# Side-chain changes in a minibinder against a Corynebacterium thioredoxin-family protein

The binder covered a largely helical surface of the target, a Corynebacterium protein annotated as "thiol-disulfide isomerase and thioredoxins". Hydrophobic side chains lined this surface, with charged residues along one edge. All structures were computed rather than measured, so every effect on binding described here is a prediction.

Target sequence: MSSLDNAPLLELDVQEWVNHEGLSNEDLRGKVVVVEVFQMLCPGCVNHGVPQAQKIHRMIDESQVQVIGLHSVFEHHDVMTPEALKVFIDEFGIKFPVAVDMPREGQRIPSTMKKYRLEGTPSIILADRKGRIRQVQFGQVDDFVLGLLLGSLLSETDET

Starting binder, 64 residues: VKLSEEDRERLRRRFLEVGGTEEEFEEAIRIFFEGVETEDEVDLELLAIFMGLYAIYLEQERRR

Folding the sequences together gives this model.
């Protein structure tokens, strides 16, 4: 059994999609998936992570790479609501699908963030064409390195 | 084009270090700027992503 057979599958725990009807795991198969995990009031997200995700979404056809924004709120919960997120998306011209990470009753950390033990925002999750999580990175990802990672995942053709 | 020689050389070195060829680098530059209609500042972040992508993905595709 290869190490890839043991890689966890990407499964987002979504409360709602704020600018899209929703993407199932079946919708994502065959695509490299980039999940930008962010909070609208996080400076690193606004200045780095979200713009980087927008560049990927514009550069690479959606049939090959699916960018998803995951709004994982772990602070200022009463301010960073889904309603505020819709305004943020409109004002920043975000065209890729954005979902709200499922809140956990009485807990600070939402479900997807907890499941993958994300350290904070921004974070990026990369999944291969079979939905296997291949990279989880907290903080700023170097643009050239991200290009290398995406190119490598896109070039994988085993068992198509 | 407003891409500085210093920034160009930095990207070239990174591109070659990961197995890209000089010919592929020059073609990547040409392709990137072919679709650009602005005379404003070059989006170095976008170019960097493109260069990483081109160095690996297209090289591997050519082997097939």
């Amino acid at each position: 059994m290869s190490s890839l057979d043991n890689a966890p599958l990407l499964e987002l725990d979504v409360q709602e999609w704020v600018n899209h009807e929703g993407l199932s795991n079946e919708d994502l198969r065959g695509k490299v998936v980039v999940v930008e995990v962010f909070q609208m009031l996080c400076p690193g997200c606004v200045n780095h992570g979200v713009p980087q995700a927008q560049k990927i979404h514009r550069m690479i056809d959606e049939s090959q790479v699916q960018v998803i924004g995951l709004h994982s709120v772990f602070e200022h919960h009463d301010v960073m609501t889904p309603e505020a997120l819709k305004v943020f998306i409109d004002e920043f011209g975000i065209k890729f699908p954005v979902a709200v990470d499922m809140p956990r009753e009485g807990q600070r950390i939402p479900s997807t963030m907890k499941k993958y033990r994300l350290e904070g925002t921004p974070s990026i999750i990369l999944a291969d064409r079979k939905g296997r999580i291949r990279q989880v990175q907290f903080g700023q990802v170097d643009d050239f390195v991200l290009g290398l990672l995406l190119g490598s995942l896109l070039s994988e053709t085993d068992e198509t | 084009v407003k891409l500085s020689e210093e920034d160009r050389e930095r990207l070239r070195r990174r591109f070659l270090e990961v197995g890209g060829t000089e010919e592929e680098f020059e073609e990547a530059i040409r392709i990137f700027f072919e679709g650009v209609e602005t005379e404003d500042e070059v989006d170095l972040e976008l170019l960097a992503i493109f260069m990483g992508l081109y160095a690996i993905y297209l090289e591997q595709e050519r082997r097939r």

The binder's third helix lay across the site, reaching from target K55 and D143 past M59 and G147 to L154 and S155. Its first helix met target D142, F144 and L148. Each candidate carried changes to the binder and was compared with the working design, the best one up to that point.

## 1. F15Y

F15Y was predicted to be severely damaging. Binder F15, in the first helix, had only grazed target F144, yet with tyrosine the binder could not be placed reliably. The added hydroxyl may have suited a hydrophobic setting poorly, although so light a contact did not explain the loss.

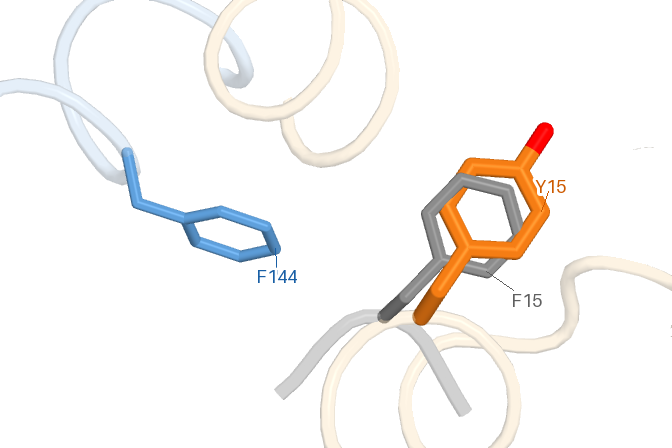
F15Y overlaid on the earlier pose beside target F144, with the old side chain gray, the new one orange and target residues blue. The close-ups each come from a single predicted structure, whose polar contacts are dashed; the text goes by what most predictions agree on, which may be fewer bonds.

## 2. A48L/F50D

A48L/F50D was expected to hurt badly. In the third helix, binder A48 had rested against target D143 and F144, and binder F50 against target M59. No dependable complex emerged for the candidate. Leucine may have crowded its site, or aspartate may have placed charge against a nonpolar neighbor.

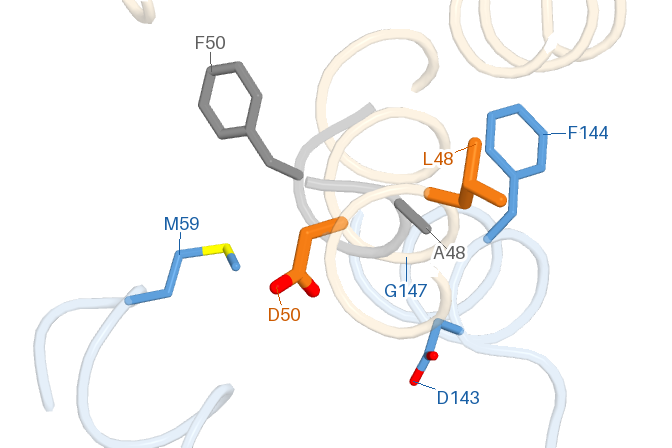
A48L/F50D overlaid on the earlier pose, with target M59, D143, F144 and G147.

## 3. E45K/G52A

A large loss was predicted for E45K/G52A, whose position on the target became uncertain. Binder E45 had formed a salt bridge with target K55 while lying near the like-charged D143, so lysine could have traded one repulsion for another. Binder G52 had brushed target F144, G147 and L148, where even a methyl group might not fit. Either change could have been responsible.

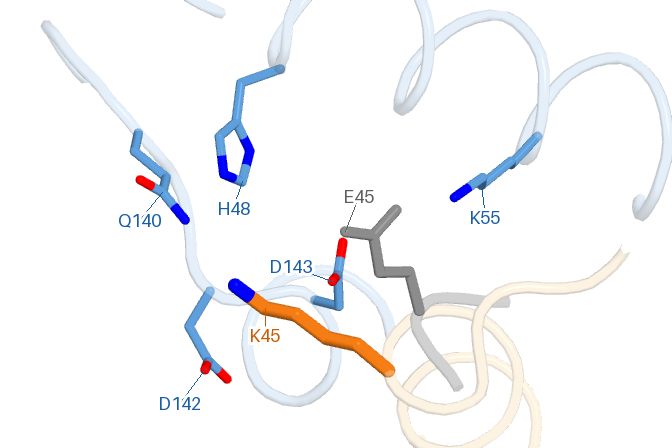
E45K overlaid on the earlier pose, with target residues including K55, D142 and D143.

## 4. D43Q

D43Q was expected to hurt greatly. Binder D43, in the loop before the third helix, had made a salt bridge with target K55. Glutamine is longer and neutral, and it yielded no trustworthy binding arrangement, suggesting that the charge pair helped anchor this end.

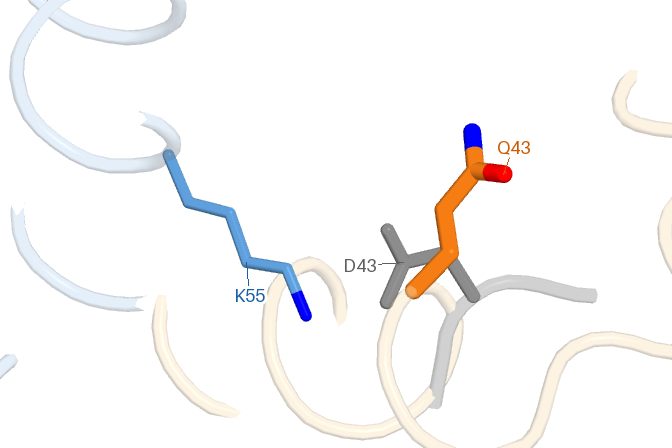
D43Q overlaid on the earlier pose next to target K55.

## 5. E45P

E45P was predicted to be advantageous and entered the working design. Proline kept contact with target K55, giving up the salt bridge but also removing the negative charge near target D143. Relief of that repulsion may have outweighed the lost pairing. Proline can also fit well near the start of a helix.

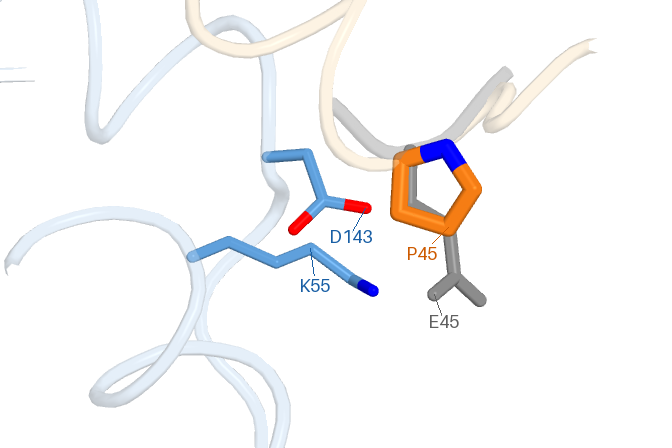
E45P with target K55 and D143.

## 6. F50V/I56Q

F50V/I56Q was predicted to be highly damaging and left the binding mode unresolved. Binder F50 had covered target M59, and binder I56 had lain against target L148 and G151. Valine offered less surface and glutamine introduced a polar amide, so either could have weakened hydrophobic packing.

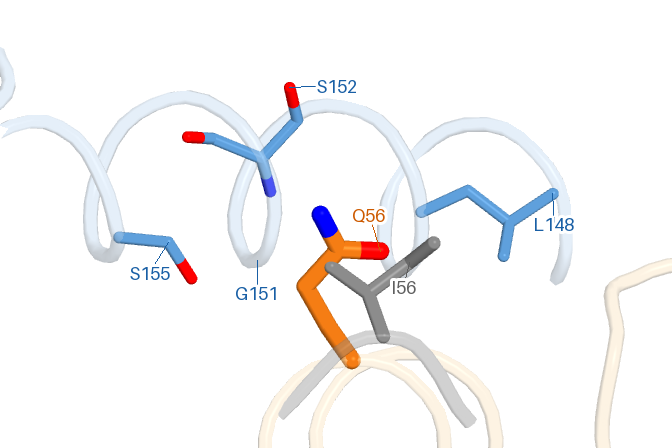
I56Q overlaid on the earlier pose, with target L148, G151, S152 and S155.

## 7. G35A/I56V

G35A/I56V was expected to help, and both changes were carried forward. Binder V56 retained the contacts with target L148 and G151, while position 35, in the second helix, made no persistent target contact with either residue. The backbone hydrogen bond between binder L53 and target G147 disappeared. Alanine may have stabilized its helix, or valine may have fitted more comfortably, but the contacts did not explain the gain.

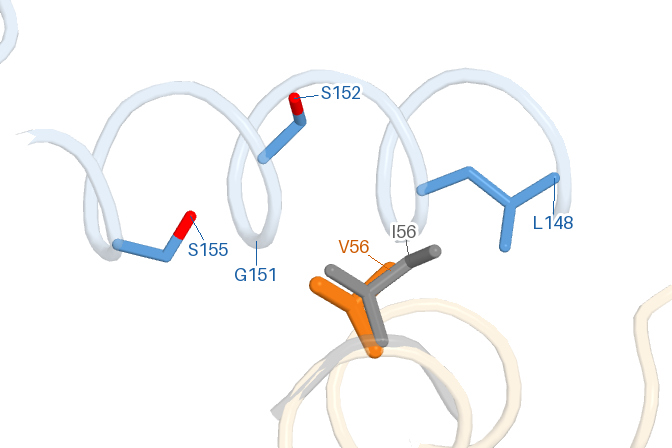
I56V with target L148, G151, S152 and S155.

## 8. L46W/V56M

For L46W/V56M, the prediction was heavy damage. Binder W46 met target K55 and M59 just as leucine had, and binder M56 added target S152 to L148 and G151. Because these contacts survived, the cause was unclear. The extra bulk at either position may have strained the fit.

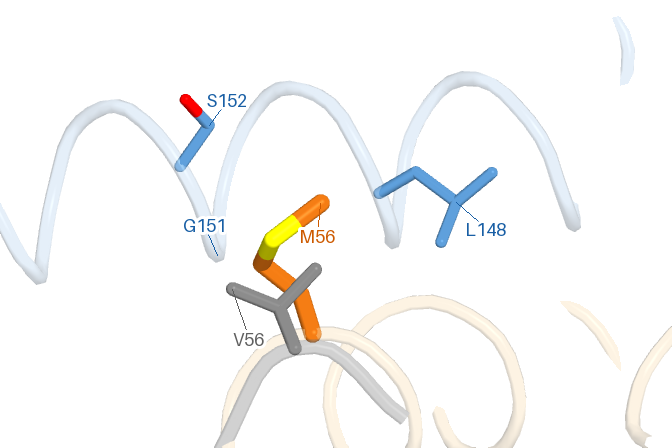
V56M with target L148, G151 and S152.

## 9. F15L/V42I

F15L/V42I was expected to hurt. Like phenylalanine, binder L15 only skimmed target F144, and loop position 42 had no lasting target contact before or after. The interface offered no explanation, though either change might have disturbed the binder's own packing.

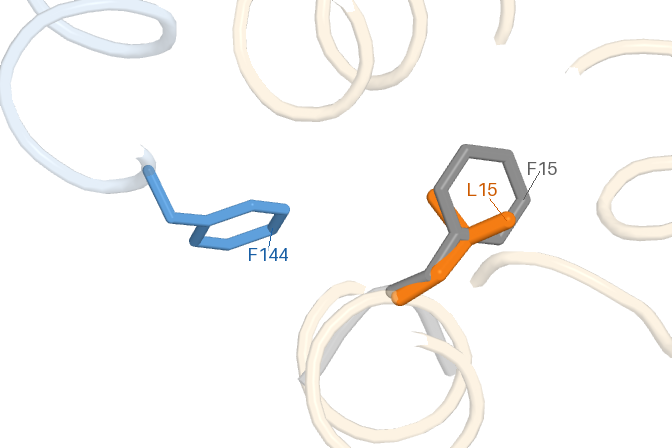
F15L beside target F144.

## 10. V18A/A48I

V18A/A48I was predicted to be damaging. Binder A18 kept target F144 but lost L148, while binder I48 still met target D143 and F144. Elsewhere, binder L11 gained contact with target F144, and binder L53 reached target G151 and recovered its backbone hydrogen bond with G147. These additions did not compensate, perhaps because L148 was less covered or position 48 was overfilled.

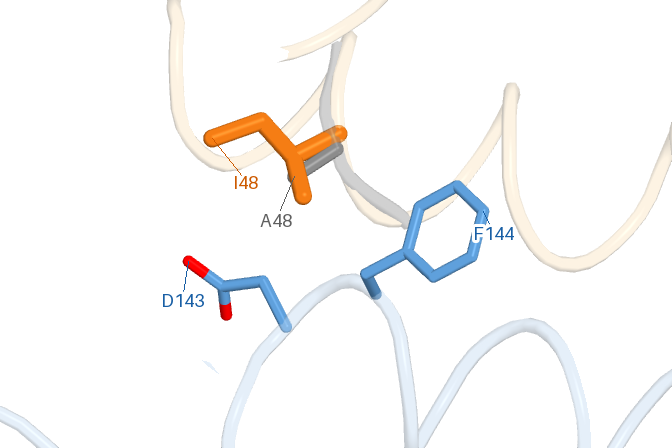
A48I with target D143 and F144.

## 11. F15M/G20F

F15M/G20F was expected to hurt substantially. Binder M15 engaged target F144 more fully than phenylalanine had, but binder V18 lost target L148. Loop position 20 remained without a stable target contact. Replacing its glycine may have distorted the loop, or methionine may have shifted the first helix.

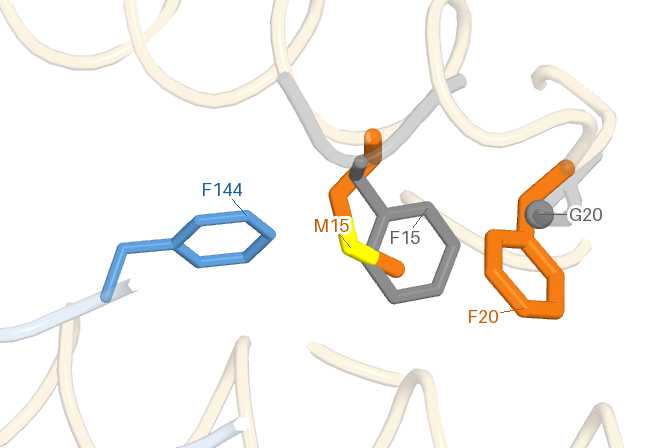
F15M/G20F with target F144.

## 12. G52I

Severe damage was predicted for G52I. Binder G52 had lightly touched target F144, G147 and L148, and isoleucine left no credible placement. Together with the earlier candidate containing G52A, this suggested that the helices approached too closely here to admit a side chain.

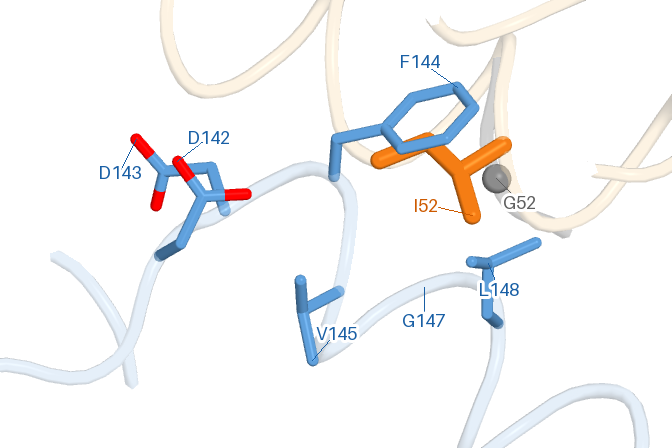
G52I overlaid on the earlier pose, with target residues including F144, G147 and L148.

## 13. A28G/E37G

A28G/E37G was predicted to be advantageous and became part of the working design. Neither binder position, 28 in the second helix or 37 in the following loop, contacted the target consistently before or after. Binder L11, however, now leaned against target F144. The glycines may have let the helices settle differently, though their separate effects were unknown.

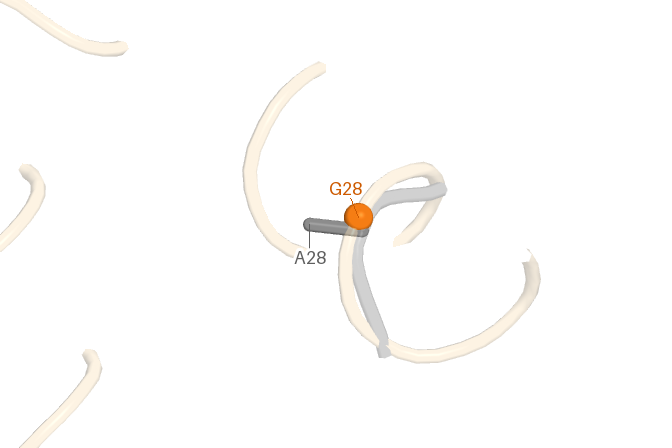
A28G, with no target residue close enough to be drawn.

## 14. I49Y

I49Y was expected to hurt sharply. Binder I49 had sat against target M59 and D143. Tyrosine kept both and also reached target I56, I60, L146, G147 and L150, while binder V18 lost target L148. The larger ring may have wedged between the target's helices and displaced the binder, making the broader contact a poorer fit.

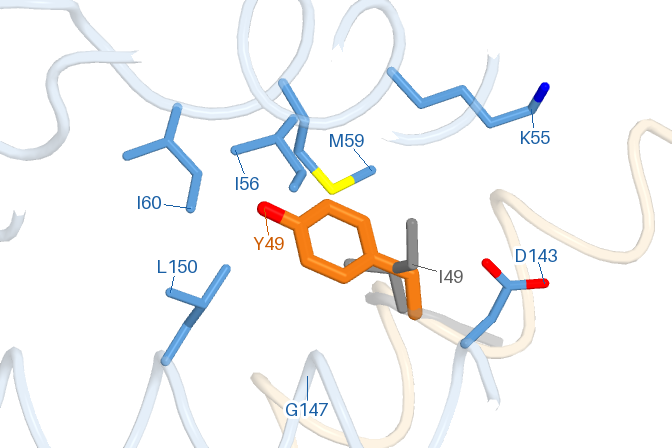
I49Y with target residues including I56, M59, I60, D143 and L150.

## 15. P45Q/Q60L

The pair P45Q/Q60L was expected to hurt. Whereas proline had met only target K55, binder Q45 touched target Q52, K55 and D143 and hydrogen-bonded to the latter two. Binder L60 kept the contact with target S155. Losing proline's rigidity, or setting leucine against a polar serine, may have cost more than the new bonds returned.

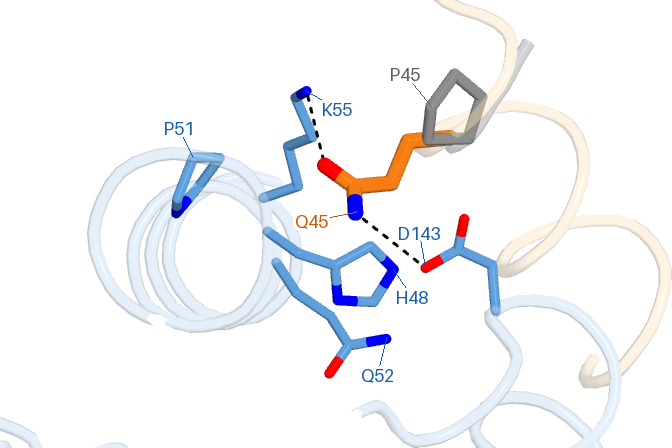
P45Q with target residues including Q52, K55 and D143.

## 16. L11W/M51V

L11W/M51V was predicted to be strongly damaging. Both binder positions still touched target F144, but binder A48 lost that residue and binder V18 lost target L148. The larger tryptophan or the shorter, branched valine may have upset the cluster around F144.

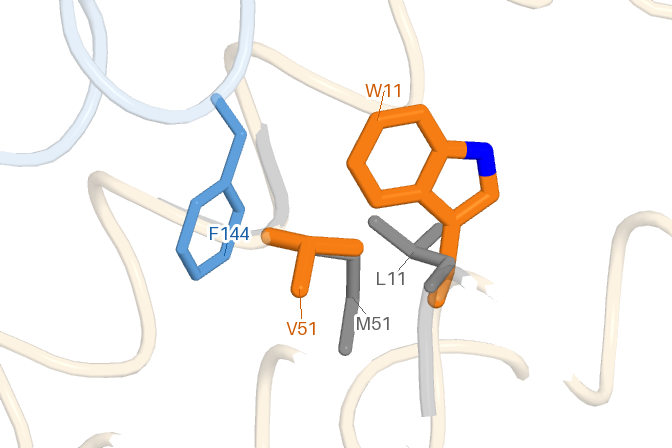
L11W/M51V with target F144.

## Final design and the target's preferences

The best design was candidate 13, carrying A28G/G35A/E37G/E45P/I56V. Its modeled interface was confident, and it was predicted to bind far better than the starting design.

Final binder: VKLSEEDRERLRRRFLEVGGTEEEFEEGIRIFFEAVGTEDEVDLPLLAIFMGLYAVYLEQERRR

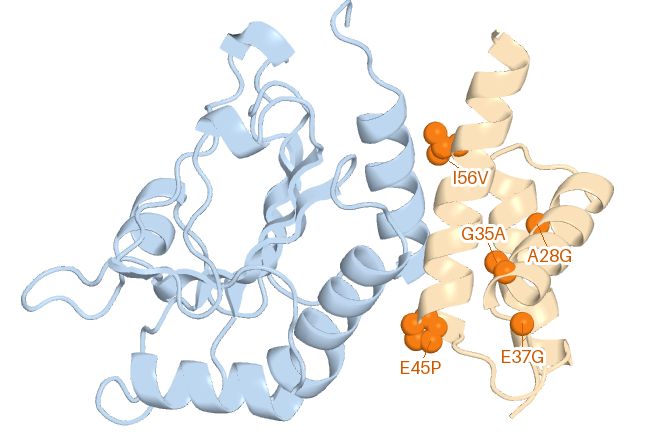
The final complex, with the target pale blue, the binder pale orange and side chains that differ from the start as orange spheres.

The predictions favored a close hydrophobic fit along the binder's third helix. Binder L46, I49 and F50 covered target M59, binder L53 met target I60, G147 and L150, and a compact V56 faced target L148 and G151. Binder L11, V18, A48 and M51 surrounded target F144, with V18 also reaching L148. Glycine was favored at binder position 52, and no replacement of F15 helped.

At the polar edge, the predictions favored an acidic binder D43, which paired with target K55 and R58, and proline at position 45. Binder R14 paired with target D142 in both the starting and final designs but was never varied.

They disfavored neutralizing binder D43 or enlarging positions 49 and 52. Paired changes also argued, less directly, against bulk at 11, 46, 48 and 56, polar residues at 50 and 56, and losing the contact between binder V18 and target L148. Additional contacts or hydrogen bonds alone did not signal better predicted binding.